Q: The first chain is the target, an RHS repeat-associated core domain-containing protein from Serratia, perhaps one domain of it: MGCYLTPDPIGLAGGENPYAYVKNPLAWIDPLGLVPCPFKFSNNFETKLKKHAQDIYETSRKLGVPVAKGDKEGMKNFILSIVNDGSNLANPKFPWNTIESTSAYVKGKAVVLVNNSTNEILTFLHKDRISSFLQEAIK
The second is the starting binder, an 82-residue minibinder: DAARRRREAILRLRRRFQEMKDDYMRRKGLRPEDVDEDDVNEIAGDFVYKFMNRRDPDELFAEEGLREFRRDAERLFERFFQ

Computed backbone of the complex, before any changes:
């Protein structure tokens, strides 16, 4: 079963929406009418951006796509670029906290966790500063 | 199949860890905003990982295993929240 575009959580307009992932929505709709649900940030995610800002700057710089200090939209776009690329999917399903089904996306030293049930981005972590549990999960 | 049983065990132990952490915080008068949830989730991950890897899988949820889990978790909370 596919997840469909939710009504109006995303106004697709060339990179202005933090959920922007397709410049032409009709172009990415598959012939069976199934499309991936967009990833989204929780209402309080800006607190996590502040906590993880230095990790975001470090990891984005090392990937050659540096995010400017204080650029919250740039930080969100960096995170979205990671989860919107399926080749970054390191683990499609593992328990995290009390969440039964979490995905981990990894690009360079950047680790992004997603709640599979809600498509919410849970947190951003630096690969060298994570638990043994997460190290095992993303191998 | 073994991977599925391991994931299920992890989820059960992480849920128990969170219940015990919430209980500890209530007993000590600590509020949720006084703690960074990412930090808690990472120490939980290390704790559960080490607990499972140092014990027989068949004994994880036996009475003695759960008793050791509780004892070790309480000692961890004493260090983490101090």
């Amino acid at each position: 079963m596919g997840c469909y575009l939710t009504p109006d959580p995303i106004g697709l307009a060339g990179g202005e929406n933090p959920y922007a992932y397709v410049k032409n929505p009709l172009a990415w709709i598959d012939p069976l009418g199934l499309v991936p649900c967009p990833f989204k940030f929780s209402n309080n995610f800006e607190t996590k951006l502040k906590k993880h800002a230095q990790d975001i700057y470090e990891t984005s710089r090392k990937l050659g796509v540096p995010v400017a200090k204080g650029d919250k939209e740039g930080m969100k776009n960096f995170i979205l670029s990671i989860v919107n690329d399926g080749s970054n999917l390191a683990n499609p399903k593992f328990p995290w906290n009390t969440i039964e089904s979490t995905s981990a996306y990894v690009k360079g030293k950047a680790v992004v966790l997603v709640n599979n049930s809600t498509n919410e981005i849970l947190t951003f972590l630096h690969k060298d500063r994570i638990s043994s549990f997460l190290q095992e999960a993303i191998k | 199949d073994a991977a599925r049983r391991r994931r299920e065990a992890i989820l059960r132990l992480r849920r128990r860890f969170q219940e015990m952490k919430d209980d500890y915080m209530r007993r000590k008068g600590l509020r949720p905003e006084d703690v960074d949830e990412d930090d808690v989730n990472e120490i939980a991950g290390d704790f559960v990982y080490k607990f499972m890897n140092r014990r027989d899988p068949d004994e994880l949820f036996a009475e003695e295993g759960l008793r050791e889990f509780r004892r070790d978790a309480e000692r961890l909370f004493e260090r983490f929240f101090q």
Where do they meet?

A: The modelled site on the target combines a helix with Lys48, Lys51 and His52, a loop from Pro95 to Glu100, strand residues Thr123 and Leu125, and a stretch from Arg129 to Glu136. The binder's helix 1 lies along the Pro95 loop; its helix 2, with the loop just before it, covers the rest. Every structure and outcome here is computed, and no binding has been measured. All changes are in the binder, and each mutant is compared with the incumbent, the best design so far.

Q: Could p.Glu42Met/Asp46Lys cost the binder some of its grip on the target?

A: Yes, the predicted grip loosens, and the starting design remains the incumbent. In helix 2, Glu42 touches the target's Ile130 and hydrogen-bonds to Ser131, while Asp46 hydrogen-bonds to Ser132. The mutant's pose is uncertain, so its new contacts are unknown. A likely factor is Lys46, which swaps an acid for a base.

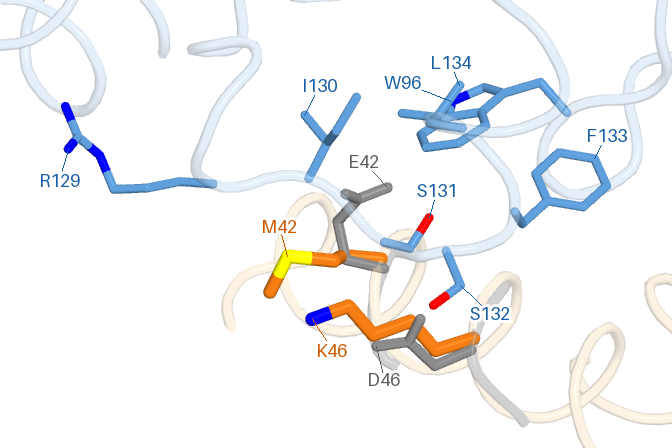
Close-up of p.Glu42Met/Asp46Lys laid onto the earlier pose, near Ser131 and Ser132, with the old side chains gray, the new ones orange and the target's residues blue. These views use one predicted model apiece and draw its polar contacts as dashes; the text follows the consensus of the predictions, so the two can differ.

Q: Classify p.Arg7Phe/Glu42Gln as affinity-enhancing, affinity-reducing or neutral toward the target.

A: Affinity-reducing, by prediction; the incumbent stands. Arg7, in helix 1, rests against the target's Pro95, and Glu42 bonds to Ser131. Neither replacement is placed reliably. Gln42 could still hydrogen-bond, so nothing here shows which change does the harm.

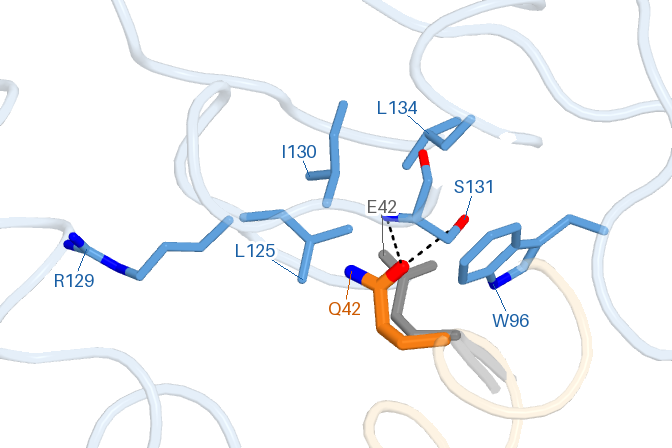
Close-up of p.Glu42Gln with target residues including Ile130, Ser131 and Leu134.

Q: Does p.Asp38Tyr/Asp39Glu/Asn41Trp/Tyr49Lys render the binder less effective at binding the target?

A: Yes, less effective in the prediction, and none of the four is kept. All sit in helix 2. Asp38 pairs with the target's Lys48 and hydrogen-bonds to His52 and Thr123; Asp39 pairs with Lys51; Asn41 touches Trp96 and Asn97; Tyr49 covers Ser132, Phe133 and Glu136. The new contacts can't be read with confidence. Tyr38 gives up a negative charge facing a lysine, which probably hurts, but the four changes can't be separated.

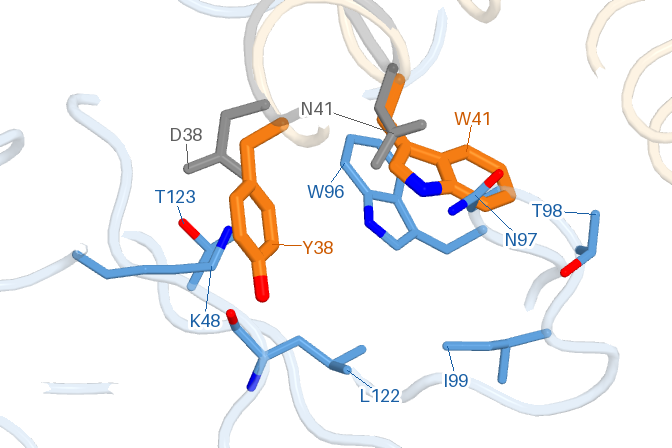
Close-up of p.Asp38Tyr/Asn41Trp laid onto the earlier pose, with target residues including Lys48, Trp96, Asn97 and Thr123.

Q: Could p.Arg14Gln/Asp36His/Asp38Leu cost the binder some of its grip?

A: Yes, and the predicted loss is large; the incumbent is unchanged. Arg14, in helix 1, lies on the target's Asn97. Asp36, in the loop before helix 2, pairs with Lys51, as Asp38 does with Lys48. The mutant has no dependable pose, but removing two acids that face lysines plausibly accounts for much of the drop.

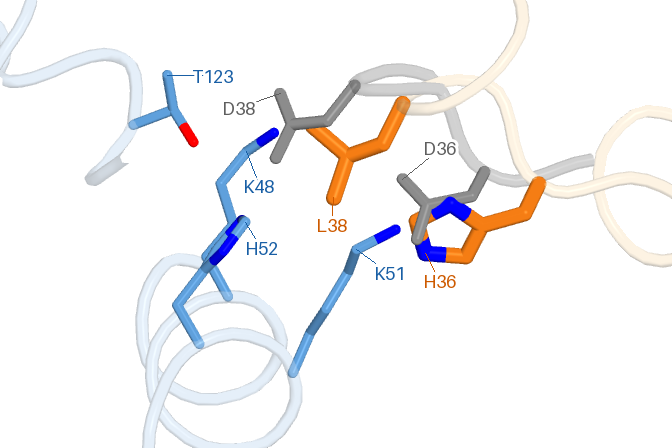
Close-up of p.Asp36His/Asp38Leu laid onto the earlier pose, with the target's Lys48, Lys51, His52 and Thr123.

Q: Classify p.Leu11Gly/Asn41Phe: enhancing, reducing or neutral?

A: Affinity-reducing, as predicted, so Leu11 and Asn41 stay. Leu11, in helix 1, touches the target's Pro95, Thr98 and Glu100; Asn41 meets Trp96 and Asn97. The modelled placement of the new residues isn't trustworthy. Glycine has no side chain to replace leucine's apolar surface, a probable part of the loss, though Phe41 may share the blame.

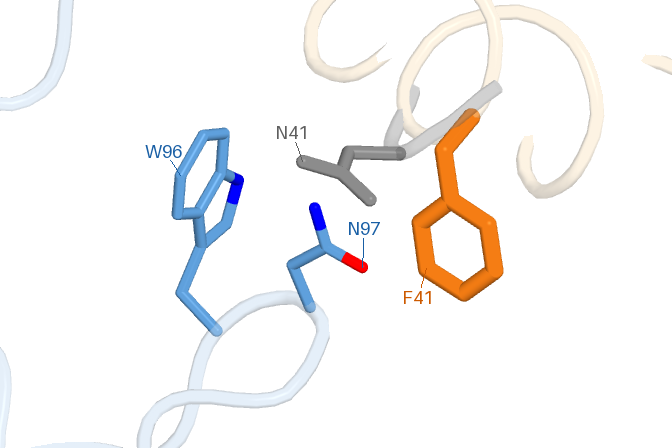
Close-up of p.Asn41Phe with the target's Trp96 and Asn97.

Q: Does p.Arg14Gln/Tyr49Asn make the binder less effective?

A: Yes, the prediction has it less effective, and the incumbent holds. Arg14 lies on the target's Asn97, and Tyr49 on Ser132, Phe133 and Glu136. What the new side chains touch is unclear. Asn49 is small and polar where an aromatic ring met Phe133, which may explain some of the loss; Gln14 can't be excluded.

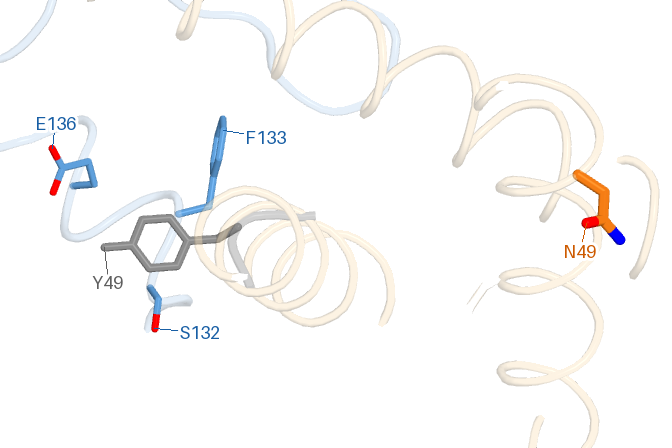
Close-up of p.Tyr49Asn laid onto the earlier pose, with the target's Ser132, Phe133 and Glu136.

Q: Could p.Arg15Gln/Gln18Ser/Asp38Tyr/Gly45Phe weaken the grip?

A: Yes, it loosens greatly in the prediction, and nothing is carried forward. In helix 1, Arg15 and Gln18 both touch the target's Thr98, and Gln18 also hydrogen-bonds to Asn97. In helix 2, Asp38 pairs with Lys48, while Gly45 only grazes Ser131 and Phe133. The mutant's contacts are unresolved. Losing the charge at 38 is one likely cause, and the bulk of Phe45 another possibility.

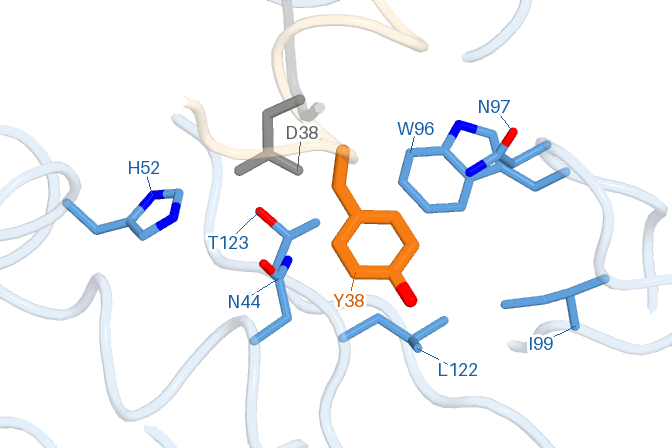
Close-up of p.Asp38Tyr with target residues including His52, Trp96, Asn97 and Thr123.

Q: Classify p.Leu11Thr/Glu37Met/Asp38Ser/Glu42Asp.

A: Strongly affinity-reducing in the prediction; the starting design is still the incumbent. Leu11 touches the target's Pro95, Thr98 and Glu100. Glu37 and Asp38 both pair with Lys48, and Glu42 bonds to Ser131. No reliable pose shows what replaces these contacts, but Met37 and Ser38 together remove both negative charges facing Lys48, a reasonable partial explanation.

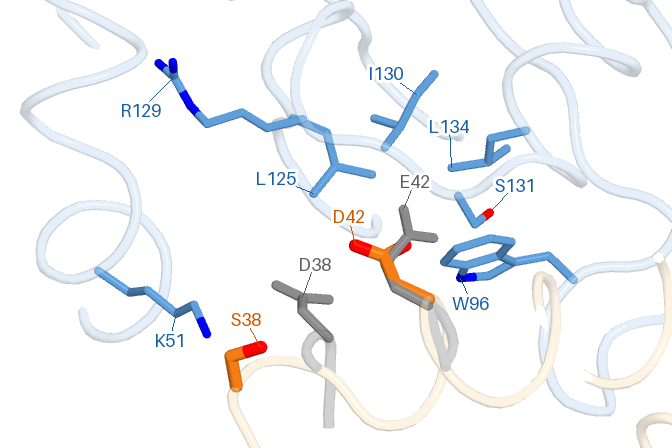
Close-up of p.Asp38Ser/Glu42Asp laid onto the earlier pose, with target residues including Lys51, Ile130 and Ser131.

Q: Does p.Gln18Glu/Asp38Glu/Glu42Met render the binder less effective?

A: No, more effective by prediction, and all three changes enter the incumbent. Glu38 pairs with both Lys48 and Lys51 of the target, where Asp38 pairs with Lys48 alone, and it keeps the hydrogen bonds to His52 and Thr123. Met42 trades the Ser131 hydrogen bonds for contact with Leu125, Ser131 and Leu134. Glu18 loses its hold on Asn97, but Arg14 gains a hydrogen bond there. The second lysine pairing probably helps, though the changes aren't tested apart.

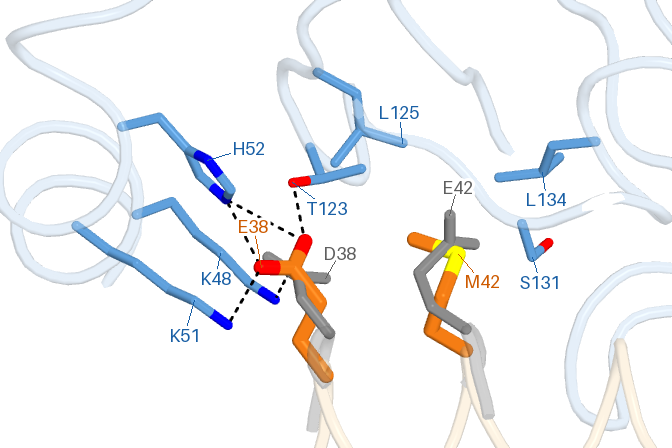
Close-up of p.Asp38Glu/Glu42Met with target residues including Lys48, Lys51, Leu125 and Leu134.

Q: Could p.Arg14Lys/Asn41Arg cost this new incumbent some grip?

A: Yes, a great deal, according to the prediction, and both changes are dropped. Arg14 touches and hydrogen-bonds to the target's Asn97, which Asn41 also touches. The mutant's pose is not dependable. Lys14 keeps the positive charge, so charge alone may not be enough there, but Arg41 is an equally possible culprit.

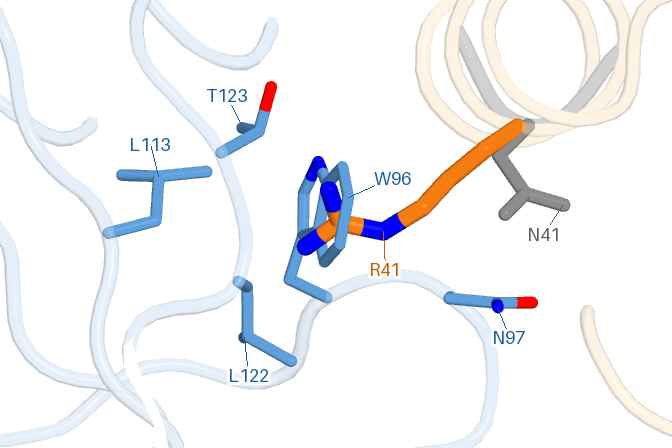
Close-up of p.Asn41Arg laid onto the earlier pose, with target residues including Trp96, Asn97 and Thr123.

Q: Classify p.Met42Gln/Gly45Ala.

A: Affinity-enhancing, as predicted, and the mutant becomes the incumbent. Gln42 gives up Met42's contacts with the target's Leu125 and Leu134, but hydrogen-bonds to Ser131, including its backbone, and lies against Trp96. Ala45 touches Trp96 and Phe133, where Gly45 only brushed Phe133. A small apolar side chain plausibly suits those two aromatics, though credit can't be divided between the changes.

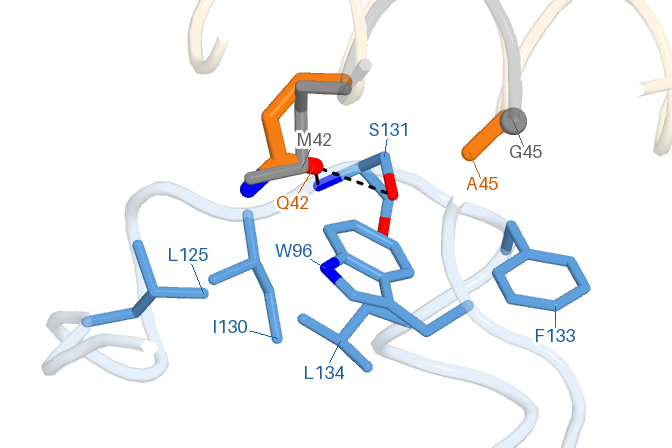
Close-up of p.Met42Gln/Gly45Ala with target residues including Trp96, Ser131 and Phe133.

Q: Does p.Glu38Asp/Asn41Ala make the binder less effective?

A: No, more effective in the prediction, and both changes are retained. Asp38 gives up the target's Lys51 but keeps Lys48, His52 and Thr123. Ala41 moves from Asn97 to Trp96. Elsewhere, Tyr49 gains a hydrogen bond to Glu136 and Asp46 loses one to the backbone of Ser132. Apolar Ala41 against Trp96 may be what helps, but the contacts don't settle it.

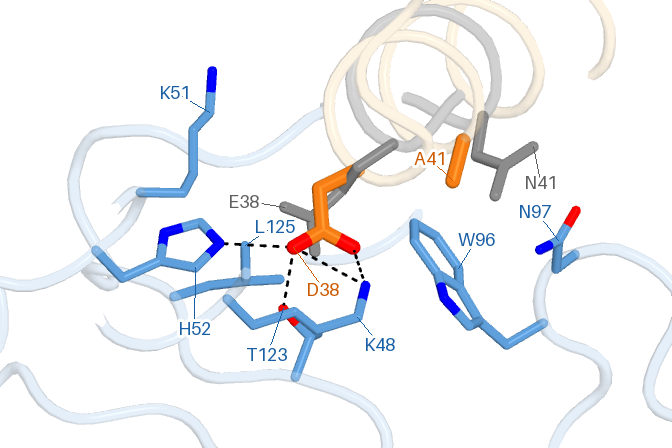
Close-up of p.Glu38Asp/Asn41Ala with target residues including Lys48, Lys51, Trp96 and Asn97.

Q: Could p.Arg14Lys/Tyr49Thr loosen the grip?

A: Yes, by a large predicted margin, so the incumbent stays. Lys14 only skims the target's Pro95, Trp96 and Phe133, without Arg14's hydrogen bond to Asn97. Thr49 merely grazes Phe133, where Tyr49 also held Ser132 and Glu136. Ile10 loses Pro95, although Gln42 gains contact with Trp96. Both new side chains are smaller and reach less, a likely shared cause.

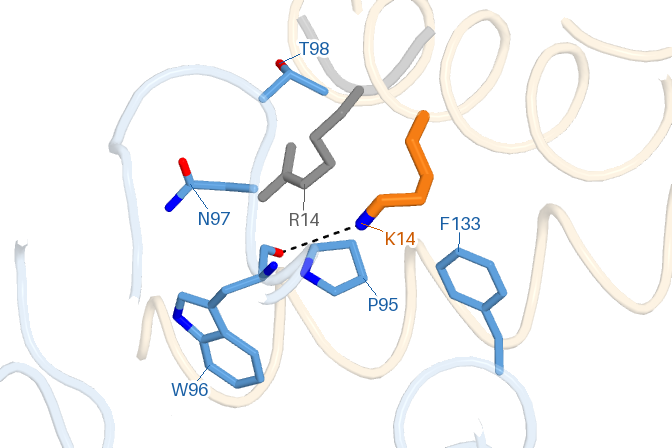
Close-up of p.Arg14Lys with target residues including Pro95, Trp96, Asn97 and Phe133.

Q: Classify p.Ile10Gly/Leu11Arg/Asp36Asn.

A: Strongly affinity-reducing, by prediction; none is adopted. Ile10 touches the target's Pro95 and Phe133, Leu11 touches Pro95, Thr98 and Glu100, and Asp36 pairs with Lys51. The replacements have no settled positions. The mutant loses two apolar side chains and one acid facing a lysine, and any of these may contribute.

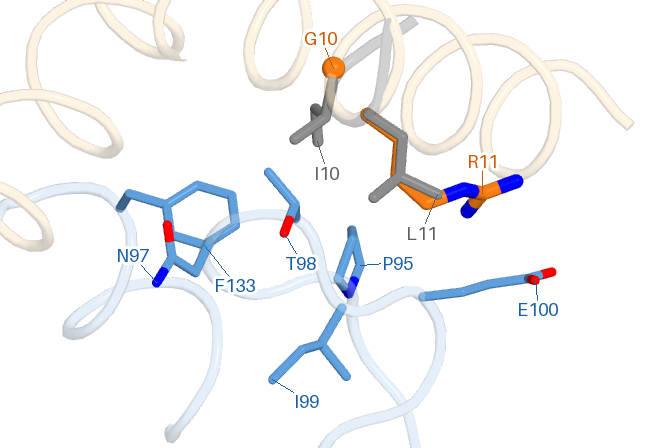
Close-up of p.Ile10Gly/Leu11Arg laid onto the earlier pose, with target residues including Pro95, Thr98, Glu100 and Phe133.

Q: Does p.Arg7Ala/Glu18Gln/Asp38Glu/Tyr49Phe render the binder less effective?

A: No, it is predicted to be more effective, and all four changes join the incumbent. Ala7 still touches the target's Pro95. Gln18 hydrogen-bonds to Asn97, where Glu18 only grazed Thr98. Glu38 again pairs with both Lys48 and Lys51. Phe49 keeps Ser132, Phe133 and Glu136 but loses the hydrogen bond to Glu136. Arg14 now bonds to the backbones of Pro95 and Asn97 and touches Phe133, which Ile10 gives up. The extra polar contacts probably help, but no single change can be credited.

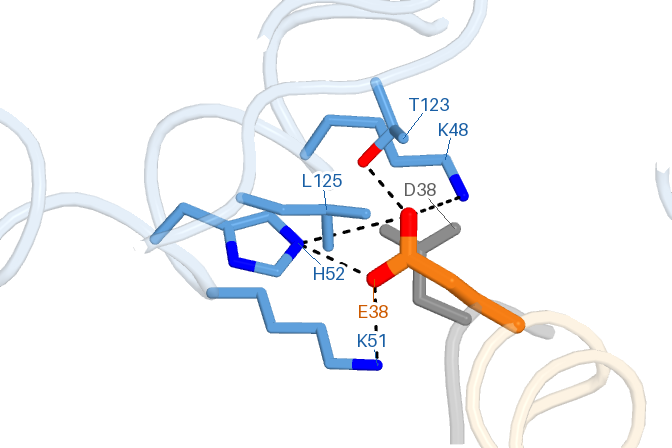
Close-up of p.Asp38Glu with target residues including Lys48, Lys51, His52 and Thr123.

Q: Could p.Arg14Ala/Glu38Asp/Ile43Ala/Glu64Ala cost the binder grip?

A: Yes, the predicted grip loosens, and the incumbent is kept. Ala14 still touches the target's Asn97 but loses Phe133 and the backbone hydrogen bonds. Asp38 keeps His52 and Thr123 without either lysine pairing. Ile43, in helix 2, and Glu64, in helix 3, have no lasting target contact before or after. Arg15 gains Thr98, while Asp46 loses a hydrogen bond to Ser132. The losses at 14 and 38 are the likelier causes.

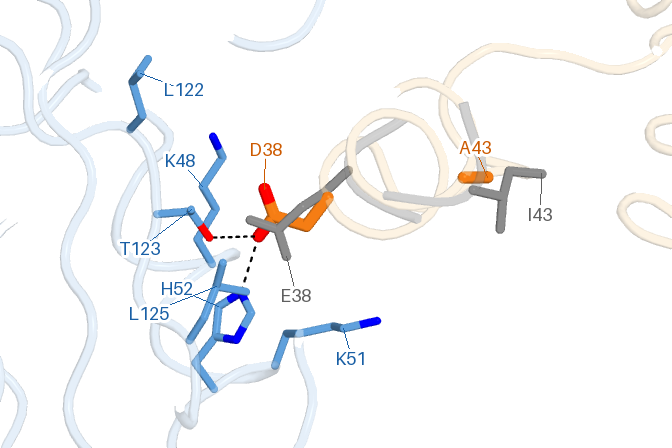
Close-up of p.Glu38Asp/Ile43Ala with target residues including Lys48, Lys51, His52 and Thr123.

Q: Classify p.Ala7Arg/Gln18Arg.

A: Neutral, as predicted, so the incumbent is left as it is. Arg7 still touches the target's Pro95 but sits near Lys93, a like charge. Arg18 keeps the hydrogen bond to Asn97, while Arg14 loses some contact with that residue. The main contacts at both changed positions survive, which fits the flat result.

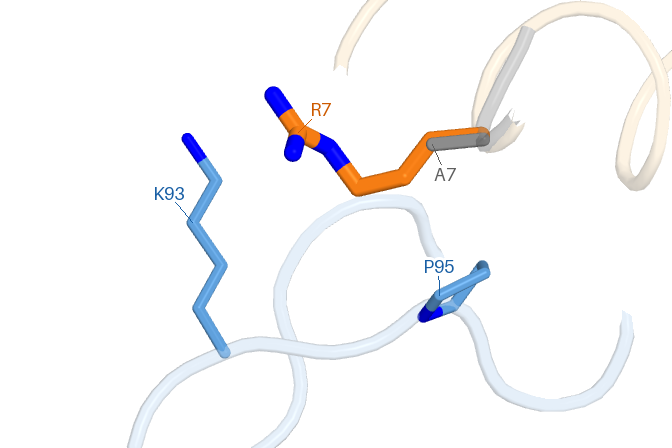
Close-up of p.Ala7Arg with the target's Lys93 and Pro95.

Q: Does p.Arg15Asn/Ala45Arg make the binder less effective?

A: Yes, far less effective in the prediction, and the incumbent remains. Arg15 only brushes the target's Thr98, whereas Ala45 lies against Trp96 and Phe133. The mutant's pose can't be relied on. Arg45 puts a long, charged side chain where a small apolar one fits, the more probable cause, though Asn15 isn't cleared.

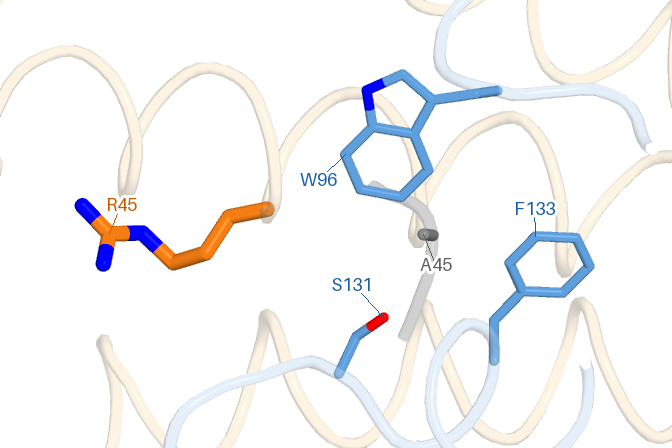
Close-up of p.Ala45Arg laid onto the earlier pose, with the target's Trp96, Ser131 and Phe133.

Q: Could p.Arg14Ala/Phe49Met cost the binder some of its grip?

A: Yes, the predicted loss is large, and neither change is taken up. Arg14 bonds to the backbones of the target's Pro95 and Asn97, and Phe49 covers Ser132, Phe133 and Glu136. The new contacts are undetermined. Met49 is apolar but not aromatic, so the ring itself may matter; losing Arg14 may matter as well.

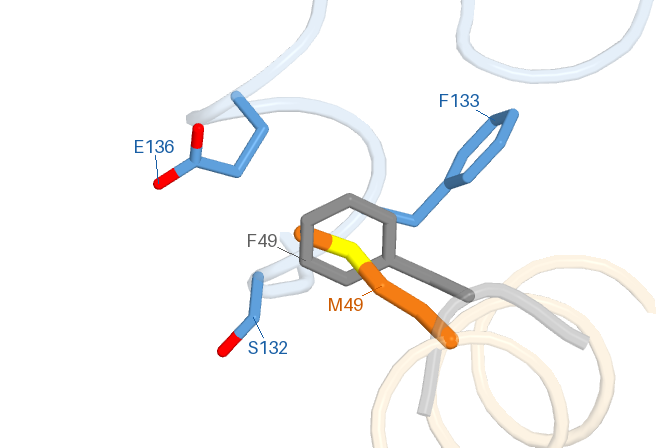
Close-up of p.Phe49Met with the target's Ser132, Phe133 and Glu136.

Q: Which design finishes as the incumbent?

A: The one carrying p.Arg7Ala/Asp38Glu/Asn41Ala/Glu42Gln/Gly45Ala/Tyr49Phe relative to the start, with position 18 back to glutamine. It is predicted to bind far better than the starting design: DAARRRAEAILRLRRRFQEMKDDYMRRKGLRPEDVDEEDVAQIAADFVFKFMNRRDPDELFAEEGLREFRRDAERLFERFFQ

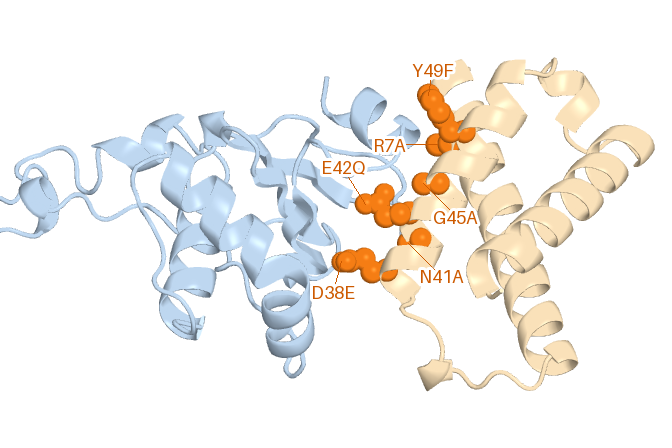
The whole final complex, with the target pale blue, the binder pale orange and the side chains that differ from the start shown as orange spheres.

Q: What does this target want from a binder?

A: The predictions favor acids facing the target's Lys48 and Lys51. Position 38 works as Asp or Glu, while Tyr, Leu and Ser there appear only in losing mutants. Asp36 also looks worth keeping, since His and Asn both come with large losses.

Against Phe133 and its neighbors, position 49 favors an aromatic: Tyr and Phe serve, while Lys, Asn, Thr and Met all occur in mutants that lose. Beside Trp96 and Phe133, Ala suits position 45, and Phe or Arg there accompanies large losses. Ala also does well at 41, where Trp, Phe and Arg don't.

Along the Pro95 loop, the predictions favor Arg14, as Gln, Lys and Ala all come with losses, and apolar Ile10 and Leu11. Near Ser131 and Ser132, they favor Gln42 and Asp46, although Met42 also features in one improvement. Positions 7 and 18 are more forgiving: Ala7 with Gln18 and Arg at both score alike.

What to avoid is stripping acids from the lysines, putting bulk or charge at 45, and losing the ring at 49. Most changes come in groups, so these are leanings, not isolated effects.